The target was the S4 RNA-binding domain of uS4, a protein of the small ribosomal subunit, from Methanocorpusculum labreanum. The site lay along an exposed beta strand and the loops and helix around it. All structures and binding effects described here were computed, not measured.

The target sequence: RRLQTIVYRKGLARSPKQARQLITHGHIAINGQRVSVPSYMVSIAEEAGIMYYATSSLGDEANGERQRIMNQR

The starting design, a 79-residue minibinder: SEEMIERLLRELAIKYPNYEFRVEPADPNERRLWVYRRDKNAPPDEPGGGLRPFLVIASSKDIRKGIVFADMILADFEQ

Computed backbone of the complex, before any changes:
Amino acid sequence: RRLQTIVYRKGLARSPKQARQLITHGHIAINGQRVSVPSYMVSIAEEAGIMYYATSSLGDEANGERQRIMNQR
Amino acid sequence: SEEMIERLLRELAIKYPNYEFRVEPADPNERRLWVYRRDKNAPPDEPGGGLRPFLVIASSKDIRKGIVFADMILADFEQ
Repeated sequence: RRLQTIVYRKGLARSPKQARQLITHGHIAINGQRVSVPSYMVSIAEEAGIMYYATSSLGDEANGERQRIMNQR
Repeated sequence: SEEMIERLLRELAIKYPNYEFRVEPADPNERRLWVYRRDKNAPPDEPGGGLRPFLVIASSKDIRKGIVFADMILADFEQ
């Protein structure tokens, strides 16, 4: 049960390719801890904790571009 | 102030009624805004009302920037 598959099935991504990109770019977390490995084996308990991850430490322009990317994925 | 933060979170909850927001304690150099989304497939009597982890925003000591960022993200998701 790979993280990439679950991200796609939960609707966090519109395709498996998008799911892989979200994960490798650091935009997916399990219970608040970022996981960037698409092949991570997710336990049943961990599935409920899969969520988006974002950082707001950059300037407005960088945040705007990051948000647009997340929005289109 | 914590009072200002609570006010901002209340305003977000009014704007996005399917979501709930928490700012949790973190180390002094990082605070996190947790965003939960109501799962419409959840049983109606489920403890917690069907709220699921949706988004966490890692912010520096100024969590107010994280709150603004959450507003921007949710506005795009709800469009």

The binder's third strand paired with the target's, making backbone hydrogen bonds to target Tyr52, Ala54 and Ser56, while its second strand and second helix added flanking contacts. Each candidate was made from the working design, meaning the best one so far.

The first candidate was W34I/E46D/A58S. Binder Trp34 lay against target Asn31, Gly32 and Met51, Glu46 sat in a loop without a steady partner, and Ala58, in the pairing strand, touched target Tyr53. The computed call was that binding went sharply down. No reliable complex emerged, so the cause was unclear, though shrinking the aromatic side chain may have contributed. The starting design stayed.

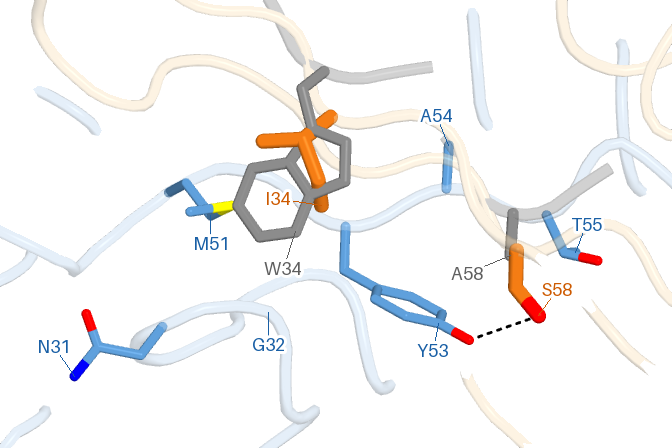
A58S and W34I near target Gly32, Met51 and Tyr53, with old side chains in gray, new ones in orange and target residues in blue. The close-ups each come from a single predicted structure, whose polar contacts are dashed; the text goes by what most predictions agree on, which may be fewer bonds.

Next came L55I/V56W/F69L. In the pairing strand, Leu55 touched target Tyr52 and Val56 touched target Met51 and Tyr53, while helix residue Phe69 covered target Ala54 through Ser56. The model expected binding to fall steeply. It could not place this binder with confidence, and the candidate was dropped. Tryptophan may have been too bulky for the middle of the strand pair.

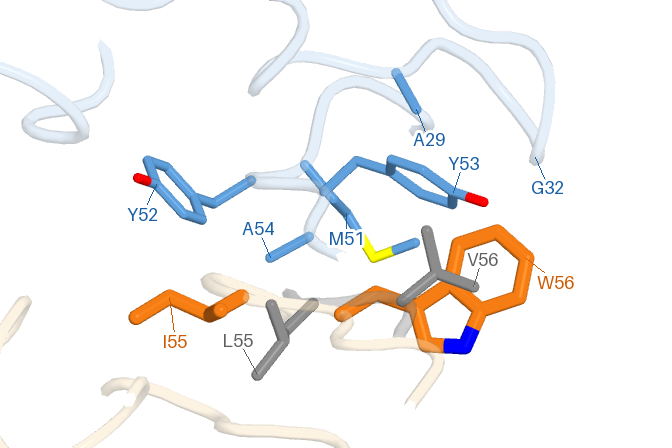
V56W and L55I beside target Met51, Tyr52, Tyr53 and Ala54.

F54V/M72Q/D76Q changed a strand residue that rested on target Tyr52 and two helix residues with no lasting contacts. According to the prediction, it made the binder worse at holding the target. Binder Val54 kept the backbone hydrogen bond to Tyr52 but lost the packing, while Gln76, and faintly Gln72, reached target Met70. The missing ring probably outweighed those gains, and nothing was kept.

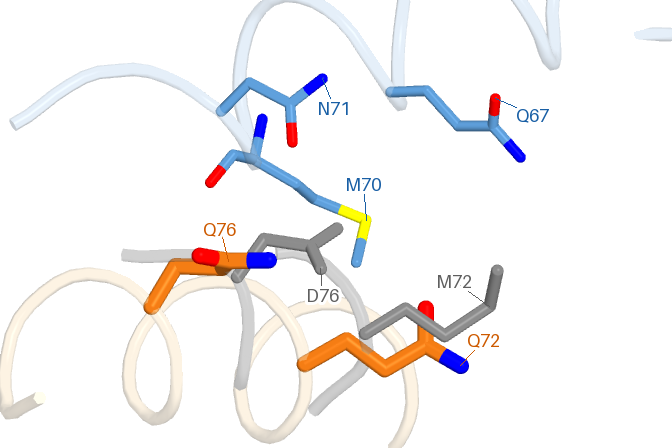
D76Q and M72Q with target Gln67, Met70 and Asn71.

In G48N/F69K/A75S, only binder Phe69 had steady contacts, with target Ala54, Thr55 and Ser56. With these mutations introduced, the predicted verdict was improvement. Lys69 hydrogen-bonded to the backbone of target Thr55 and Ser57, touched Leu58 and formed a salt bridge with Glu65, and binder Ile57 gained packing on target Ala54 and Thr55. A flexible, positive side chain plausibly suited this patch of carbonyls and acid, although the other two mutations, still without contacts, could have helped indirectly. This became the working design.

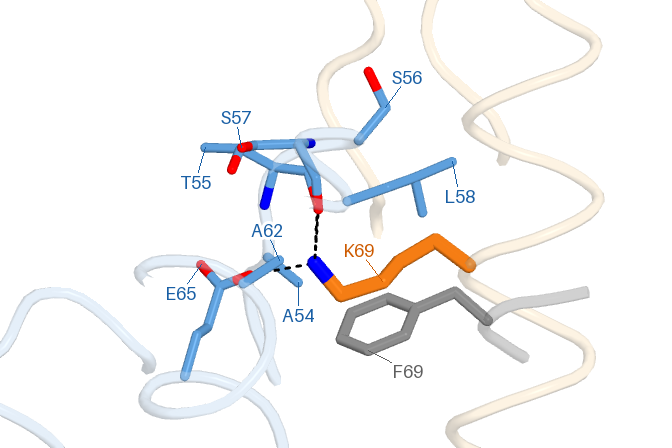
F69K among target Thr55, Ser57, Leu58 and Glu65.

R32K/G66A altered binder Arg32, which bonded from the second strand to the backbone of target Gly32, and helix residue Gly66, which grazed target Ser56. Predicted affinity improved. Both contacts persisted, while binder Phe77 traded target Ile69 for Arg73. The contacts explained little, but alanine may have steadied the helix, as it often does in place of glycine. Both mutations were carried forward.

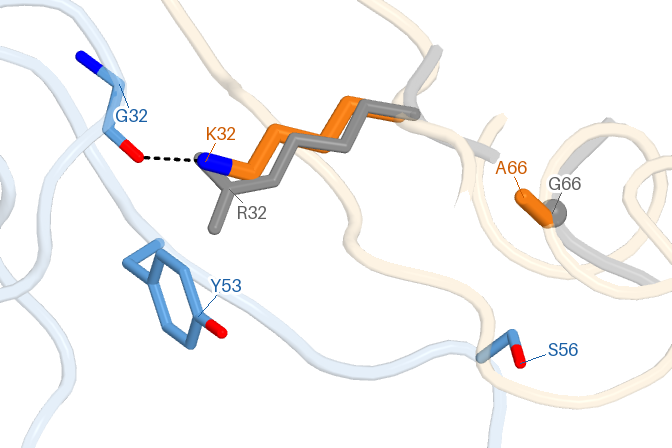
R32K and G66A with target Gly32, Tyr53 and Ser56.

A58S/K69F changed the alanine against target Tyr53 and the lysine that now engaged target Thr55, Ala62 and Glu65. The model's call was that binding went down. Binder Ser58 kept alanine's contacts, and Phe69 packed broadly but offered no hydrogen bond or salt bridge. That suggested polar contacts mattered more here than coverage, though the serine could have shared the blame. The working design stood.

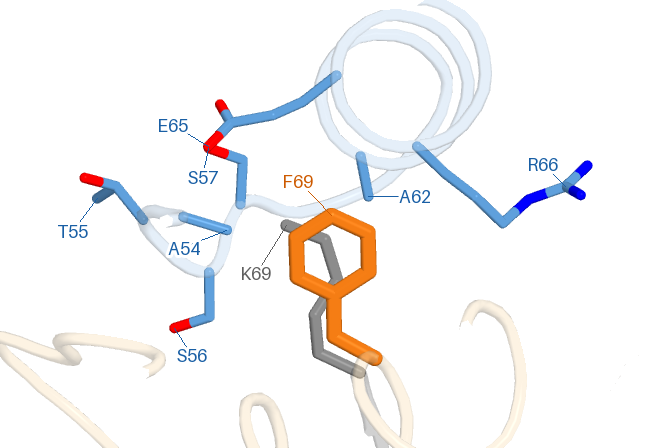
K69F against target Thr55, Ser56, Ala62 and Glu65.

V35I/S60T involved second-strand Val35, which only brushed target Met51, and loop residue Ser60, which had no regular partner. The model expected binding to hold about level. Neither replacement did more than its predecessor, though binder Leu55 picked up target Tyr53. These conservative mutations were probably too peripheral to matter, and they were not adopted.

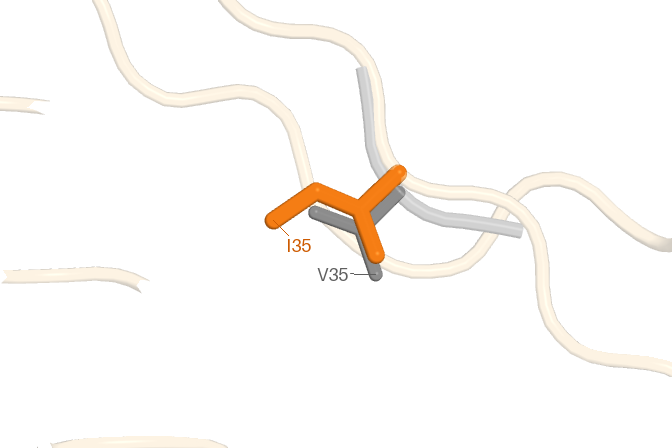
V35I, with no target residue near enough to be drawn.

W34Y/L55F exchanged the tryptophan over target Asn31, Gly32 and Met51 and the leucine on target Tyr52. The prediction had this binder holding the target better. Tyr34 still covered target Gly32 and Met51, and Phe55 stayed on Tyr52. Elsewhere, binder Phe54 and Ile73 gained packing on target Met70, and Ile73 made a backbone hydrogen bond to target Gln67. The new rings may together have seated the binder more snugly against the target's helix. Both joined the working design.

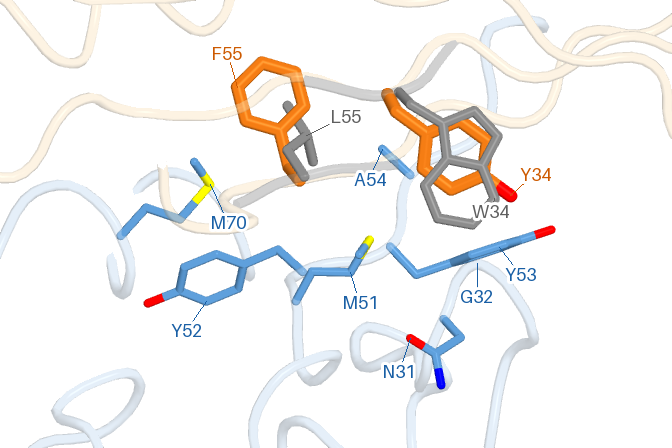
W34Y and L55F with target Gly32, Met51, Tyr52 and Met70.

A58S/F77G combined the mutation beside target Tyr53 with removal of a helix side chain that by now lay on target Met70 and Arg73. The computed verdict for binding was impairment. Ser58 preserved the strand contacts, but Gly77 scarcely reached target Met70, and binder Ile73 and Asp76 lost their links to target Gln67 and Asn71. Losing the ring likely loosened that end of the helix. The candidate was set aside.

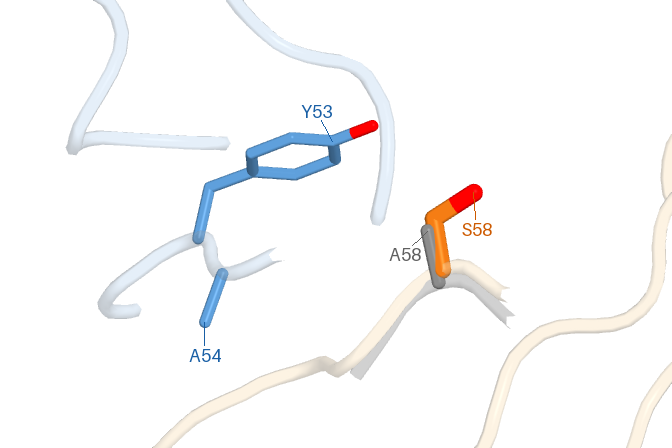
A58S next to target Tyr53 and Ala54.

K32R/F77G removed the same ring and replaced the lysine bonded to target Gly32. Modelled affinity was reduced. Arg32 kept that bond and added packing, while Gly77 had no steady contact. Farther away, binder Ile57 let go of target Ala54 and Thr55, and Ala58 lost its backbone bond to target Ser56, hinting that the strand pair had frayed. Neither mutation was kept.

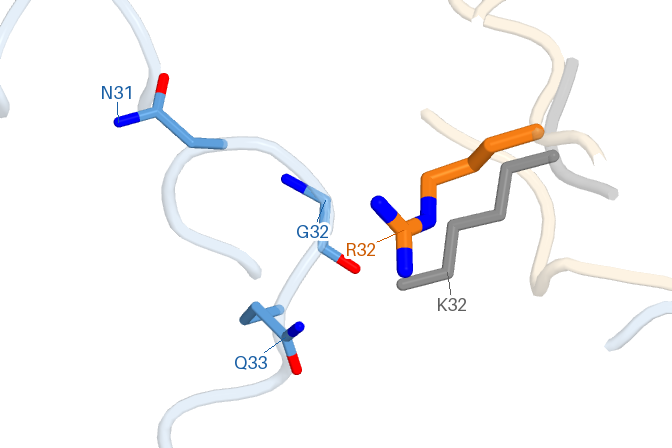
K32R beside target Asn31, Gly32 and Gln33.

F55L/A58S/F77G changed the binder's partners for target Tyr52, for Tyr53, and for Met70 and Arg73, respectively. The call was that predicted binding went down. Leu55 and Ser58 retained their positions' contacts, but Gly77 merely skimmed target Arg66, and the helix again lost its bonds to target Gln67 and Asn71. This fitted an anchoring role for binder Phe77 without isolating it. The working design was unchanged.

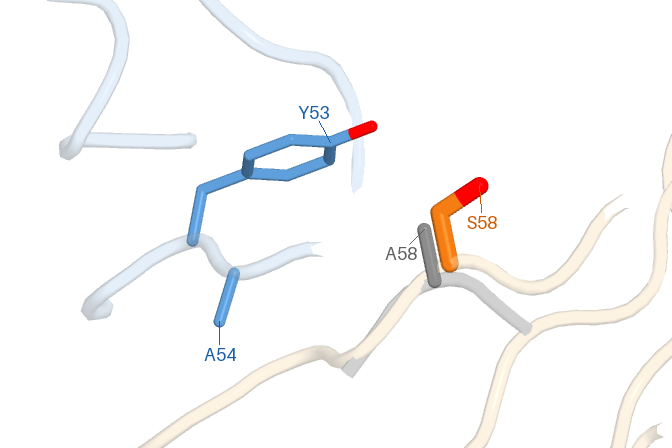
A58S with target Tyr53 and Ala54.

K32R/S59T altered the lysine at target Gly32 and the serine ending the pairing strand, which lightly touched target Ser56. The model expected binding to fall a long way. Yet Arg32 added packing on target Gly32, and Thr59 hydrogen-bonded to target Ser56. Binder Asp76 did lose its bond to target Asn71, but the contacts did not account for so large a drop. The candidate was discarded.

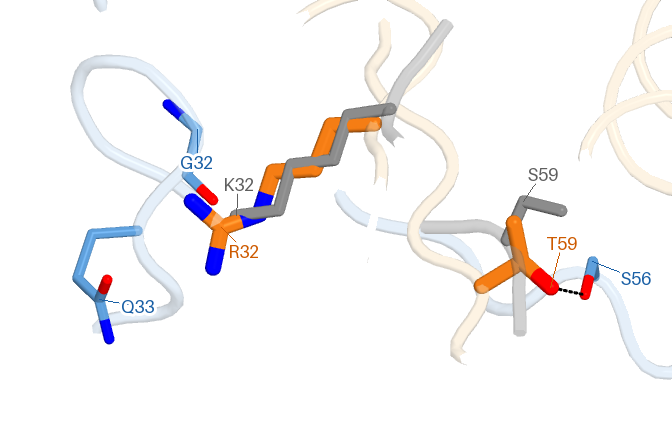
K32R and S59T near target Gly32, Gln33 and Ser56.

F77Q/E78W changed neighbors at the end of the binder's helix: Phe77, on target Met70 and Arg73, and Glu78, just within reach of Arg73. According to the prediction, the binder held the target less well. Neither new residue found a stable contact, and the pairing strand lost contacts with target Ala54 through Ser56. A ring one position along apparently could not substitute, perhaps because the helix turned it elsewhere. Both mutations were dropped.

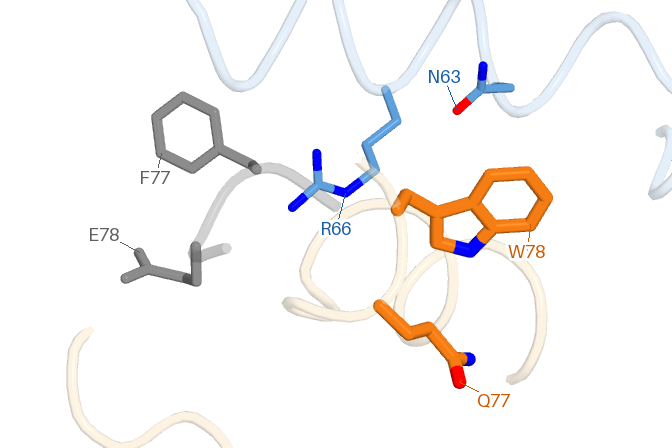
F77Q and E78W near target Asn63 and Arg66, with the old binder laid onto the new pose.

I73E/F77W replaced two helix residues that shared target Met70 and also bonded to target Gln67 and Arg73, respectively. With these introduced, the modelled verdict was impaired binding. Glu73 formed a salt bridge with target Arg66 and Trp77 settled on target Tyr52, but binder Phe54 lost Met70, and Asp76 lost target Gln67 and Asn71. The new contacts seemed a poor trade for the hydrophobic cluster around the methionine. The working design remained.

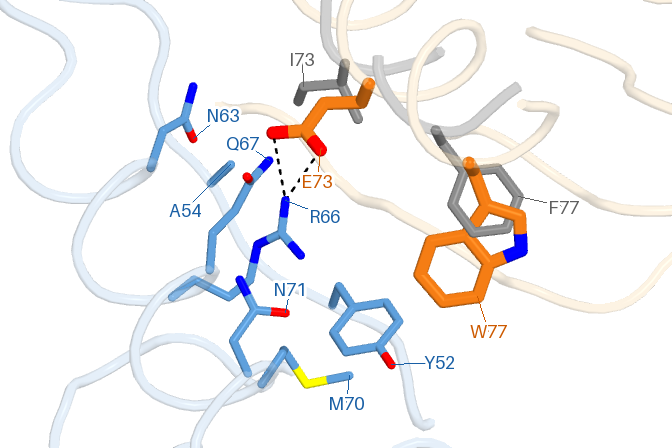
F77W and I73E among target Tyr52, Arg66, Gln67 and Met70.

F54Q/K69Q/Q79E changed the ring on target Tyr52 and Met70, the lysine bonded to target Thr55, and the terminal residue that grazed target Arg73. Predicted affinity was greatly reduced. With no dependable pose, the new contacts were unknown. Losing both aromatic packing and a positive charge was a plausible cause, and the candidate went no further.

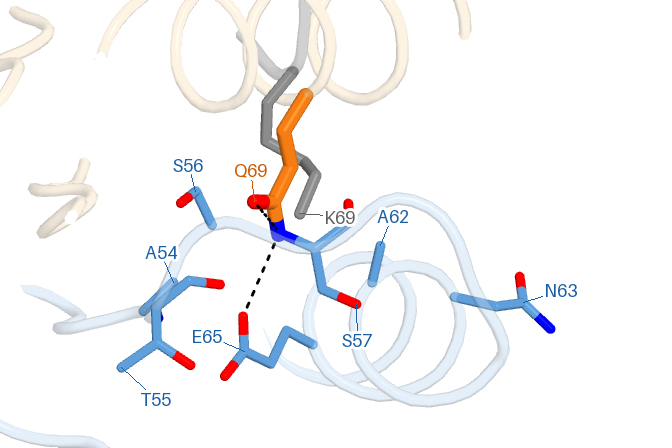
K69Q with target Thr55, Ser57, Ala62 and Glu65.

In P53V/I57Y/D76S, strand residue Pro53 had touched target Met51, Ile57 had lain along target Ala54 through Ser56, and helix residue Asp76 had engaged target Gln67 and Asn71. The computed call put binding far down. No trustworthy complex was found. Tyrosine may have crowded the strand pair, but all three mutations disturbed existing contacts, so none could be singled out. None was retained.

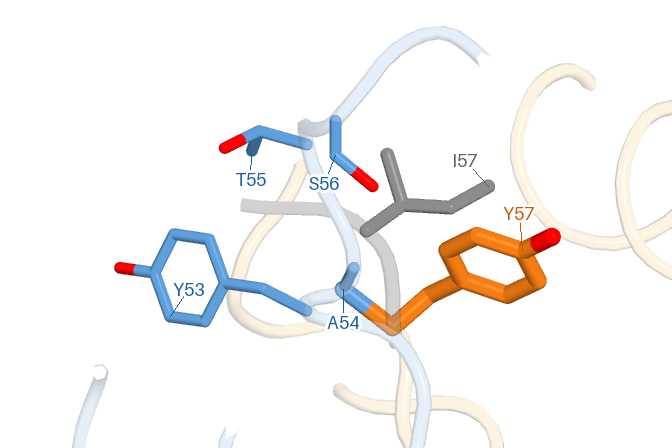
I57Y alongside target Tyr53, Ala54, Thr55 and Ser56.

K32R/A58S changed the binder's lysine at target Gly32 and its alanine at target Tyr53. The model expected binding to fall sharply. Both positions kept their contacts, Arg32 added packing on target Gly32, and binder Asp76 lost its bond to target Asn71. That left the size of the drop unexplained, although partly burying a serine hydroxyl can carry a cost even when contacts persist. This candidate was also rejected.

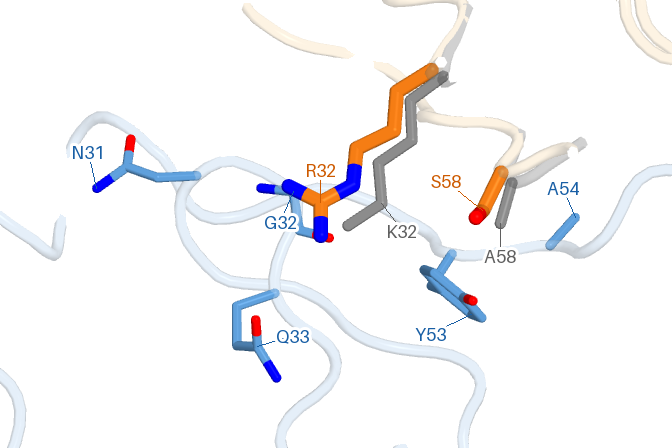
A58S and K32R with target Gly32, Gln33, Tyr53 and Ala54.

The best design overall was the one completed by W34Y/L55F. It carried R32K/W34Y/G48N/L55F/G66A/F69K/A75S, had a confidently modelled interface, and was predicted to bind far better than the start.

Its sequence: SEEMIERLLRELAIKYPNYEFRVEPADPNERKLYVYRRDKNAPPDEPNGGLRPFFVIASSKDIRKAIVKADMILSDFEQ

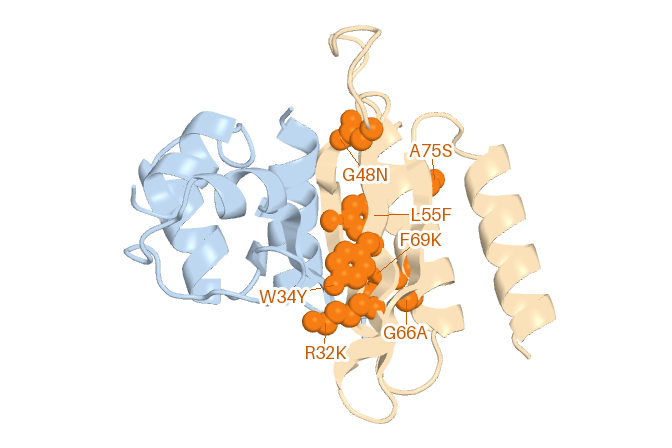
The final complex, with the target in pale blue, the binder in pale orange and side chains that differ from the start as orange spheres.

The predictions favored a binder built around a strand, with positions 54, 56 and 58 hydrogen-bonding to the backbone of target Tyr52, Ala54 and Ser56. Its preferred side chains were nonpolar: Pro53 against target Met51, Phe54 and Phe55 on target Tyr52, then the more compact Val56, Ile57 and Ala58. On one flank, binder Lys32 and Tyr34 met target Gly32, with the tyrosine also covering Met51. On the other, the binder's helix offered Lys69 to the backbone of target Thr55, hydrophobic Ile73 and Phe77 to target Met70, and polar Asp76 to target Asn71.

The warnings were less certain, because mutations always came in groups. Predicted binding suffered in every candidate that put a large ring at binder position 56 or 57, replaced Phe54, Lys69 or Phe77, introduced serine at 58, or restored arginine at 32. Extra contacts alone were no guarantee of progress. What the predictions favored was a closely fitted strand, a lysine for the target's backbone on either side, and a hydrophobic cluster around target Tyr52 and Met70.